Designing a minibinder against adenine phosphoribosyltransferase

The target is a bacterial adenine phosphoribosyltransferase.

Target sequence: MDPRVDLIRSRIRDVADFPKPGILFRDITPLLSDGVAFRTAIDLLAEQARPLAPEVIVGIESRGFLFGAPLATALGIGFVPVRKPGKLPHATTREEYDLEYGTDAVEMHSDALSHGTRVLVVDDVIATGGTARATCKLVKRLGGEIVGAAFLIELTFLDGGAKLAPIPTIALVRY

Starting binder sequence: MYAEVYSKDGKLLLVAYWRADSNEFKTRKYNEVPKYKRPFTEEDEAFADEAIEVFLKAYEEEKAAQ

Predicted starting complex, target first:
Amino acid sequence: MDPRVDLIRSRIRDVADFPKPGILFRDITPLLSDGVAFRTAIDLLAEQARPLAPEVIVGIESRGFLFGAPLATALGIGFVPVRKPGKLPHATTREEYDLEYGTDAVEMHSDALSHGTRVLVVDDVIATGGTARATCKLVKRLGGEIVGAAFLIELTFLDGGAKLAPIPTIALVRY
Amino acid sequence: MYAEVYSKDGKLLLVAYWRADSNEFKTRKYNEVPKYKRPFTEEDEAFADEAIEVFLKAYEEEKAAQ
Repeated sequence: MDPRVDLIRSRIRDVADFPKPGILFRDITPLLSDGVAFRTAIDLLAEQARPLAPEVIVGIESRGFLFGAPLATALGIGFVPVRKPGKLPHATTREEYDLEYGTDAVEMHSDALSHGTRVLVVDDVIATGGTARATCKLVKRLGGEIVGAAFLIELTFLDGGAKLAPIPTIALVRY
Repeated sequence: MYAEVYSKDGKLLLVAYWRADSNEFKTRKYNEVPKYKRPFTEEDEAFADEAIEVFLKAYEEEKAAQ
């Protein structure tokens, strides 16, 4: 086991037996507040992303910004946010997607990408993969090339990685 | 939010994930996955359902707060 991954995992708080015995929550707040662990996470993401040669990081609101923007800085490339409708102040392109209880959407600036721009999509967690898949579709509609997706955490039991196949997926911690 | 639910004898019953800012709420019971499928007792089923209600309430409260 990579000791850097052990450090990162040790800063994901297990909140056991709340509100009842047998329930376990996982909380990334201690990772974010620990500068050494947070930097380690960013450096590991950068190390694994570098062979994909991304030119732009697309980060998903809001927790994807926490990892996507520092990752972009570490790689020396630009960062483009993807947000909920109505949050971006300039002309946007929108992608709608289905939820269990209705629909939702994500947007990015229509001029954010040049055709052929190599994009790495970033969020904090991949669970079902729905938001990440919608973001990938949005990037492709703007002419970008998805070279990979990167996450702090993959929740493997929810099988979100399959929704992104064949896109390479990076995850530092798998549960 | 990510949560796991275990029976008293340590069996994984349920995984839950929700994220109010993306309107995501998803649960998956262990006995509904072919790879891991085995029967739940009535007690396990009741507890899993109770836990889903707890998570759904937490999700709705997060949505209301944004």

All structures and binding effects described here are computed predictions, and none comes from an experiment.

The first mutant, A58M, is predicted to bind better than the starting design. Position 58 lies in the binder's helix, where alanine makes no lasting contact with the target. Methionine reaches the ring of target F25, and elsewhere binder V15 comes into contact with target L158. The likely explanation is that a long, flexible, nonpolar side chain covers aromatic surface that a methyl group cannot reach. A58M is kept, and this mutant becomes the running best.

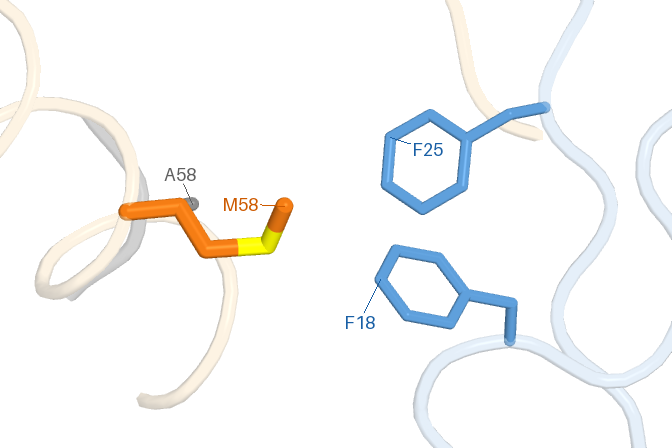
Binder substitution A58M is shown beside target F18 and F25, with the old side chain in gray, the new one in orange and the target's residues in blue. The close-ups each come from a single predicted structure, whose polar contacts are dashed; the text counts only contacts that most of the models share.

Y2I, in the binder's first strand, is computed to be favorable. Either residue forms a backbone hydrogen bond with target R26 and rests against target R26 and L155. The difference is that tyrosine touches target Y175, whereas isoleucine touches target I153. A branched aliphatic side chain may fit this largely nonpolar patch more closely, and isoleucine is also well suited to a strand. The running best now carries Y2I/A58M.

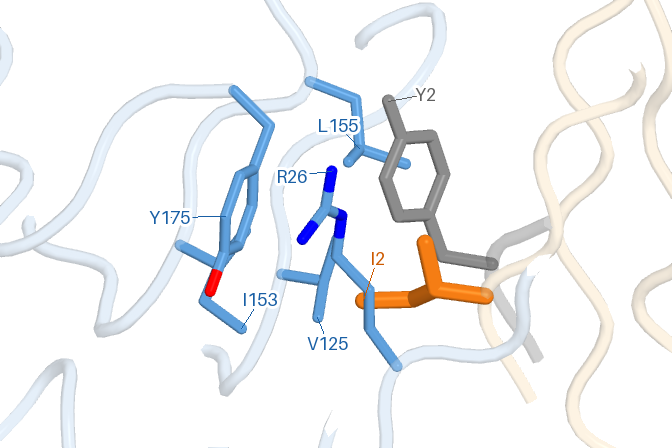
Y2I is shown with target R26, V125, I153, L155 and Y175.

With R19W, in the second strand, the binder is predicted to bind worse. Arginine lies against target R63 and forms salt bridges with target D123 and D124. Tryptophan keeps the contact with R63 but has no charge to offer the aspartates. Pairing with those acidic residues appears to outweigh any cost of placing two arginines close together, and the binder keeps R19.

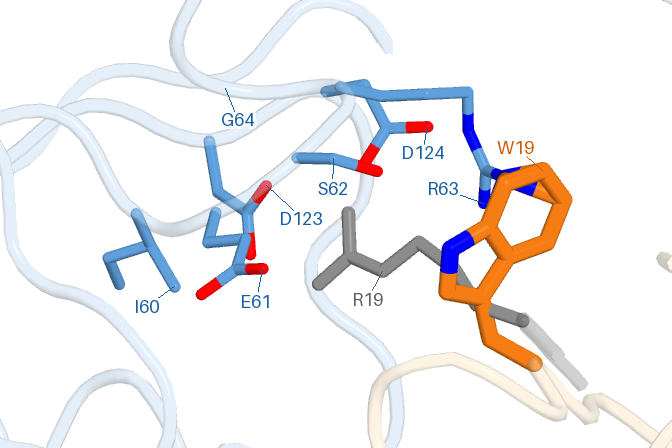
R19W is shown with target residues I60 through G64, D123 and D124.

The third-strand substitution R28P is computed to be unfavorable. Arginine and proline both touch target F157 and L158, so the local contacts do not explain the result. Elsewhere, binder V15 loses target L158, while binder E4 gains a contact with target L24 and binder E24 a hydrogen bond to target T131. Proline restricts the backbone and lacks an amide hydrogen, so it may distort the strand. It is not carried forward.

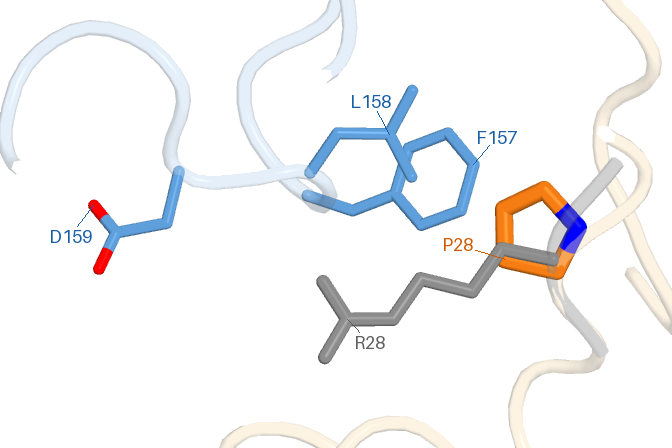
R28P is shown beside target F157, L158 and D159.

The double mutant E4W/K26H is predicted to bind about as well as the running best. In the first strand, binder position 4 keeps its backbone hydrogen bond with target L24, but trades a salt bridge to target R26 for packing against target R26, L155 and Y175. In the third strand, histidine at position 26 still touches target T128 but lacks the hydrogen bond that lysine makes to it. Binder E24 gains a hydrogen bond to target T131, and binder I2 loses its packing with target R26 and I153. Gains and losses may cancel, though the two substitutions cannot be judged separately. Neither is kept.

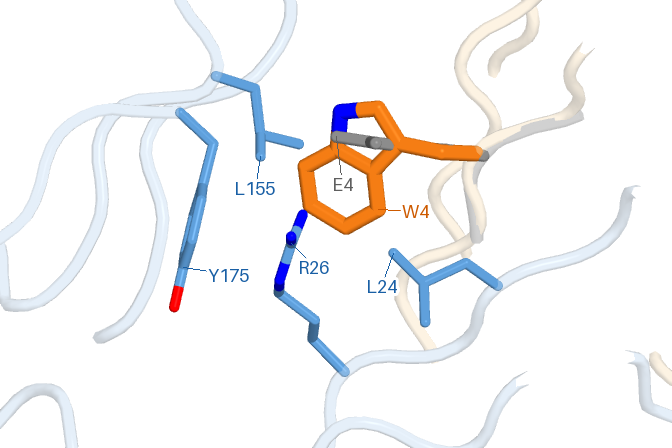
E4W is shown with target L24, R26, L155 and Y175.

R28K is computed to be roughly neutral. Lysine lies against target F157 and L158, as arginine does. Both have a long aliphatic stem ending in a positive charge, and either stem can presumably cover these nonpolar residues. This supports the idea that proline's penalty here comes from its shape and backbone, more than from a specific need for arginine. The running best retains R28.

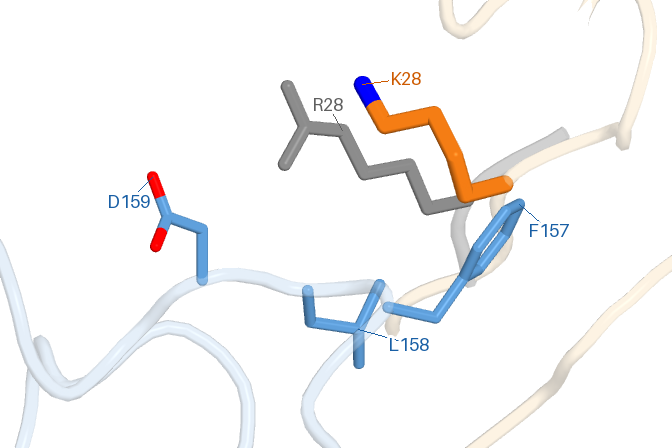
R28K is shown beside target F157, L158 and D159.

In the binder's helix, A51Q gives a mutant that is predicted to bind worse. Alanine only grazes target I23, while glutamine settles against it. Binder E4, Y6 and F47 also gain contacts with target L24, G22 and K20, respectively, but binder V54 loses target P19. Added contact is therefore no guarantee of a better prediction. Perhaps the larger side chain nudges the helix, or its polar amide is poorly satisfied beside an isoleucine. Alanine stays.

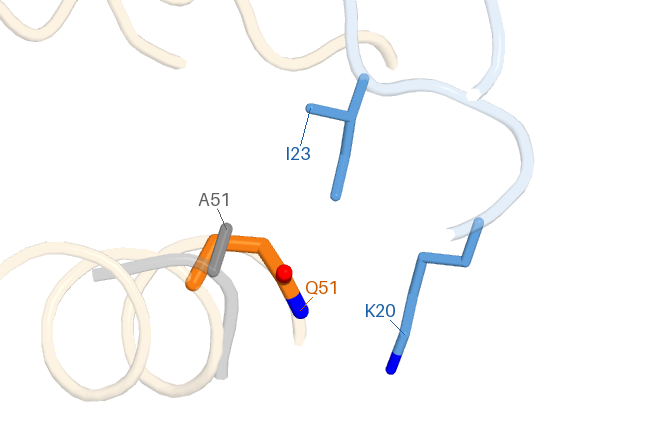
A51Q is shown with target K20 and I23.

M1W, at the start of the first strand, is computed to be unfavorable. Both methionine and tryptophan lean on target F25, and binder E4 gains a contact with target L24, so the contacts offer no clear cause. One possibility is that flexible methionine adapts to the phenyl ring more easily than a bulky, rigid indole. The running best is unchanged.

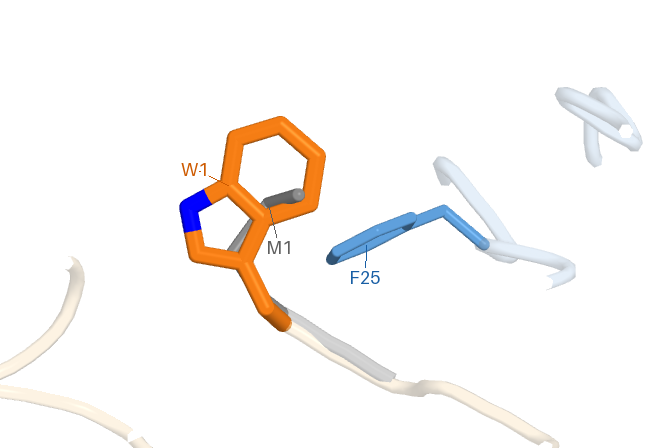
M1W is shown next to target F25.

The Y17R mutant is predicted to bind worse. From the binder's second strand, tyrosine touches target V125, A127 and L155. Arginine keeps the first two and adds a salt bridge to target D124, but gives up L155, and binder R19 no longer rests against target R63. The site seems to prefer a ring against its nonpolar residues, and a further positive charge may compete with binder R19, which already pairs with that aspartate. Tyrosine is retained.

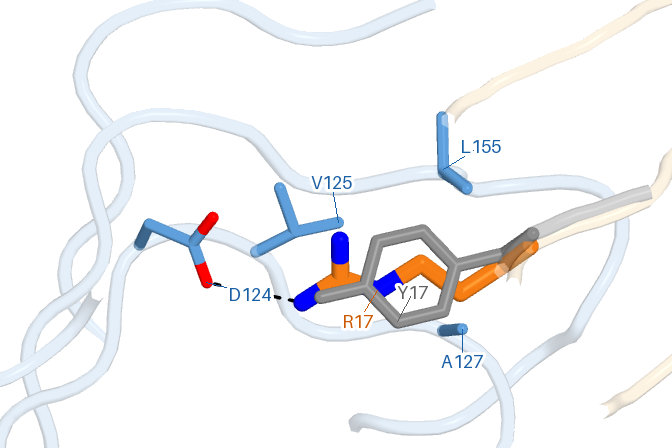
Y17R is shown with target D124, V125, A127 and L155.

F55W, in the helix, is computed to be strongly unfavorable. Phenylalanine sits against target I23 and F25. With tryptophan, the binder cannot be placed on the target with any confidence, so there are no new contacts to compare. A reasonable inference is that this space fits a phenyl ring closely and cannot take a larger one, although a disturbance of the binder's own fold is also possible. The binder keeps F55.

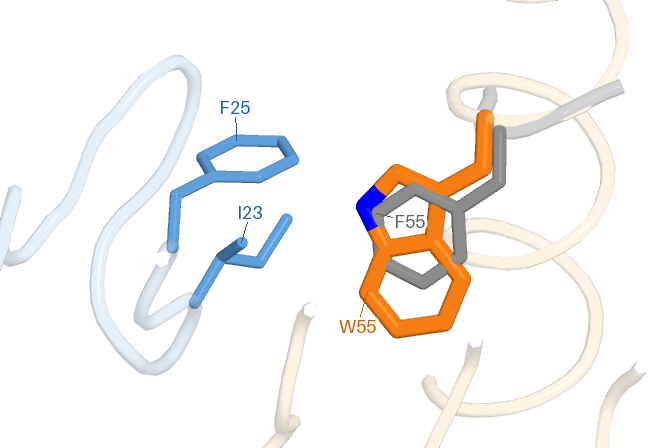
F55W is shown with target I23 and F25.

Together, Y30A/V54I give a mutant that is predicted to bind better. Binder position 30, in a loop, still touches target F157 after losing its ring. In the helix, isoleucine at position 54 keeps valine's contact with target P19 and extends to target K20. Binder L12 also gains a contact with target F157, and binder M58 with target P19. The benefit could come from fuller packing along the helix, from a rearrangement around F157, or from both, so neither substitution can take the credit alone. The running best becomes Y2I/Y30A/V54I/A58M.

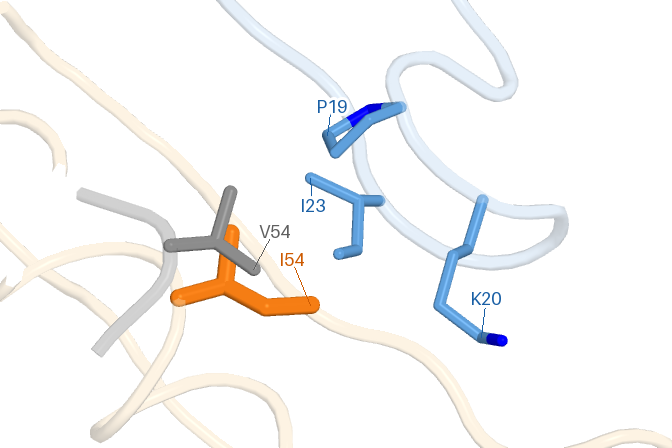
V54I is shown with target P19, K20 and I23.

Y17A is computed to be unfavorable. In the running best, this tyrosine forms a hydrogen bond to target R63 as well as covering target V125, A127 and L155. Alanine makes only glancing contact with target A127, L155 and L158. Hydrogen bonds from binder R19 to the backbone of target E61 and from binder E24 to target T128 also disappear. Taken with Y17R, this suggests that the site needs bulk of a suitable shape, which neither a methyl group nor a long charged chain supplies. Tyrosine again stays.

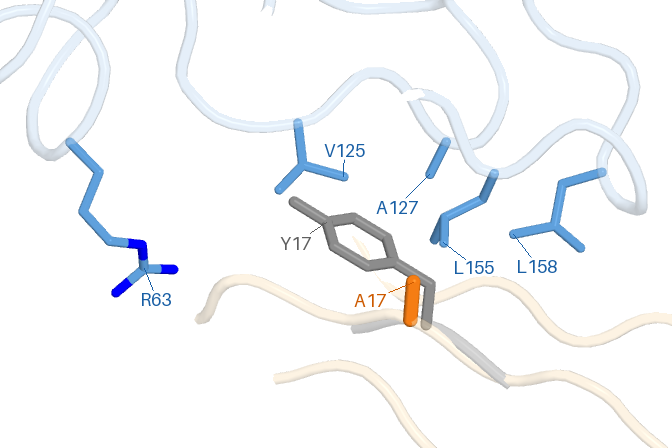
Y17A is shown with target R63, V125, A127, L155 and L158.

With M1I/K26A, the binder is predicted to bind worse. Isoleucine at position 1 still meets target F25. At position 26, lysine lies along target T128, whereas alanine only brushes target E100 and T128. Elsewhere, the binder's own F25 gains a contact with target Y101. Reduced packing at T128 is a plausible cause, but so is a poorer fit of the branched residue at position 1, and this mutant cannot distinguish them. Both substitutions are dropped.

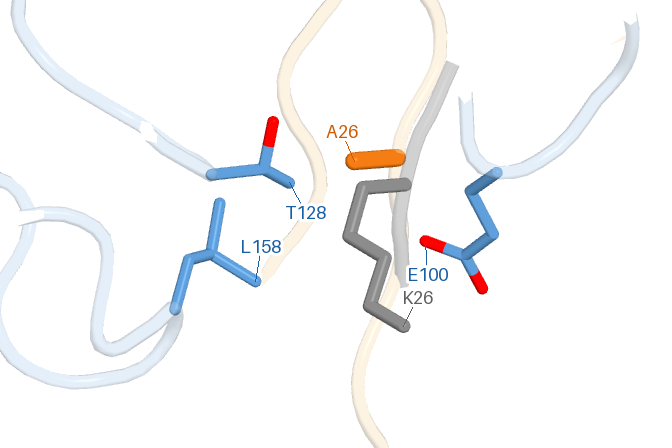
K26A is shown with target E100, T128 and L158.

M1Y is computed to be unfavorable. Tyrosine touches target F25 just as methionine does, leaving the result unexplained by the contacts. Since tryptophan also fares worse here, the position probably favors a slim, adaptable side chain over an aromatic one, even with an aromatic partner. Methionine remains.

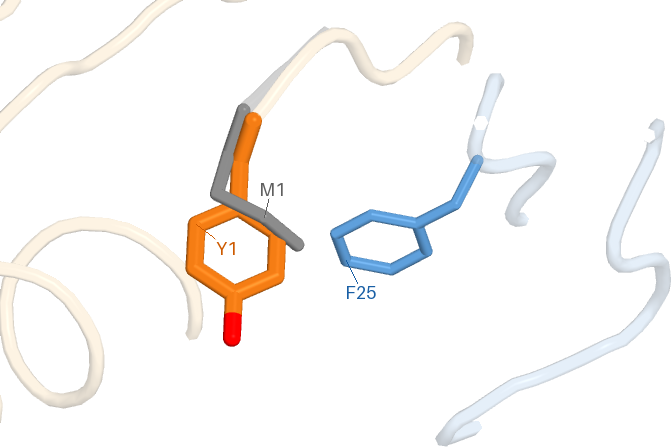
M1Y is shown next to target F25.

The helix mutant I54H is predicted to bind worse. Isoleucine touches target P19 and K20, but histidine holds only P19. Other packing against the same target loop is lost too: binder F47 with G22, binder E50 with K20, and binder M58 with P19. A flat, polar ring may seat the helix less well than an aliphatic side chain, with effects that spread over several turns. The running best keeps I54.

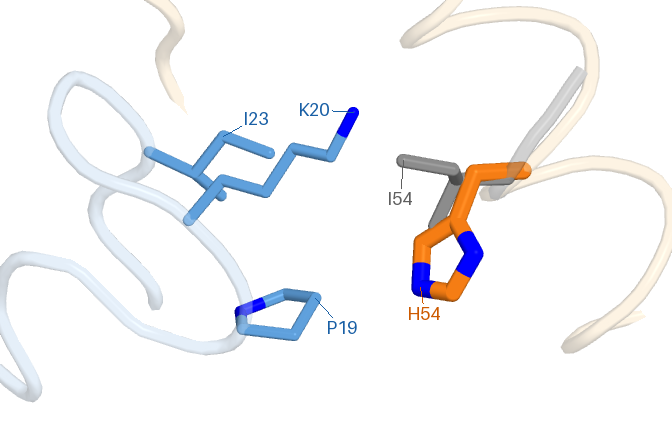
I54H is shown with target P19, K20 and I23.

A3L, in the first strand, is computed to be unfavorable. Alanine touches target F25, and leucine reaches target I23 as well. However, binder W18 loses target F25 and binder I2 loses target V125. Farther away, binder N23 exchanges its hydrogen bond to target D104 for backbone-mediated ones with target T103 and D104, and binder E24 gains one to target T131. Leucine probably crowds an already filled space and displaces its neighbors, and it is not kept.

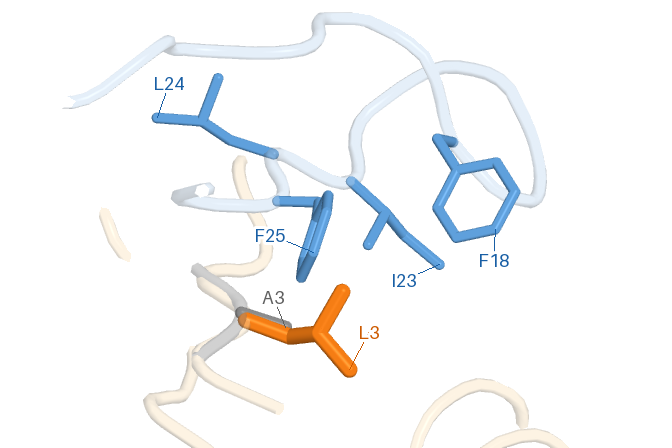
A3L is shown with target F18, I23, L24 and F25.

The best design overall carries Y2I/Y30A/V54I/A58M. It is predicted to bind far better than the starting design, and its interface is modelled with confidence.

Final binder sequence: MIAEVYSKDGKLLLVAYWRADSNEFKTRKANEVPKYKRPFTEEDEAFADEAIEIFLKMYEEEKAAQ

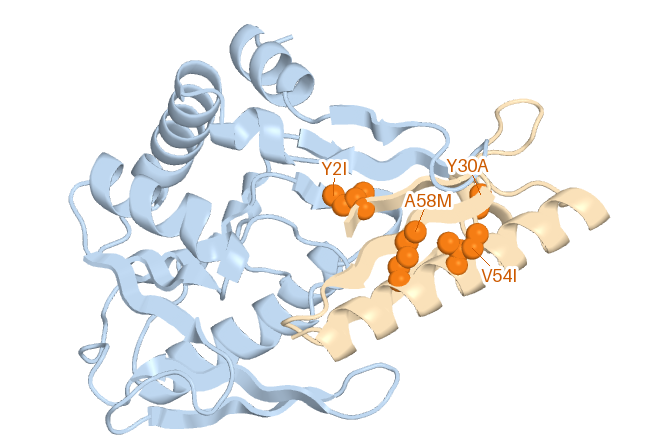
The whole final complex is shown with the target in pale blue, the binder in pale orange and the side chains that differ from the start as orange spheres.

The predictions favor a binder that pairs its first strand with the target and surrounds that pairing with closely fitted nonpolar side chains. Binder positions 2, 4 and 6 make backbone hydrogen bonds to target R26, L24 and G22, and isoleucine is preferred to tyrosine at position 2, beside target I153 and L155. Around target F25, the favored binder residues are methionine at 1 and 58, alanine at 3 and phenylalanine at 55, with W18 also in contact. Along the helix, the predictions favor a small residue at 51 and an aliphatic one at 54, facing target P19 and K20.

On the rest of the interface, they favor tyrosine at binder position 17, against target V125, A127 and L155, and arginine at 19, paired with target D123 and D124. Binder position 28 accepts arginine or lysine over target F157 and L158. Alanine at binder position 30 is accommodated, at least alongside V54I, and lysine at 26 remains against target T128, though its separate contribution is untested.

The changes to avoid, according to the predictions, are aromatic rings at binder position 1, proline at 28, histidine at 54, and loss of the ring at 17 or the charge at 19. Extra bulk is also disfavored at 3, at 51 and above all at 55. A larger side chain seems to help where it bridges a gap to the target, as at 58, and to hurt where the space is already filled.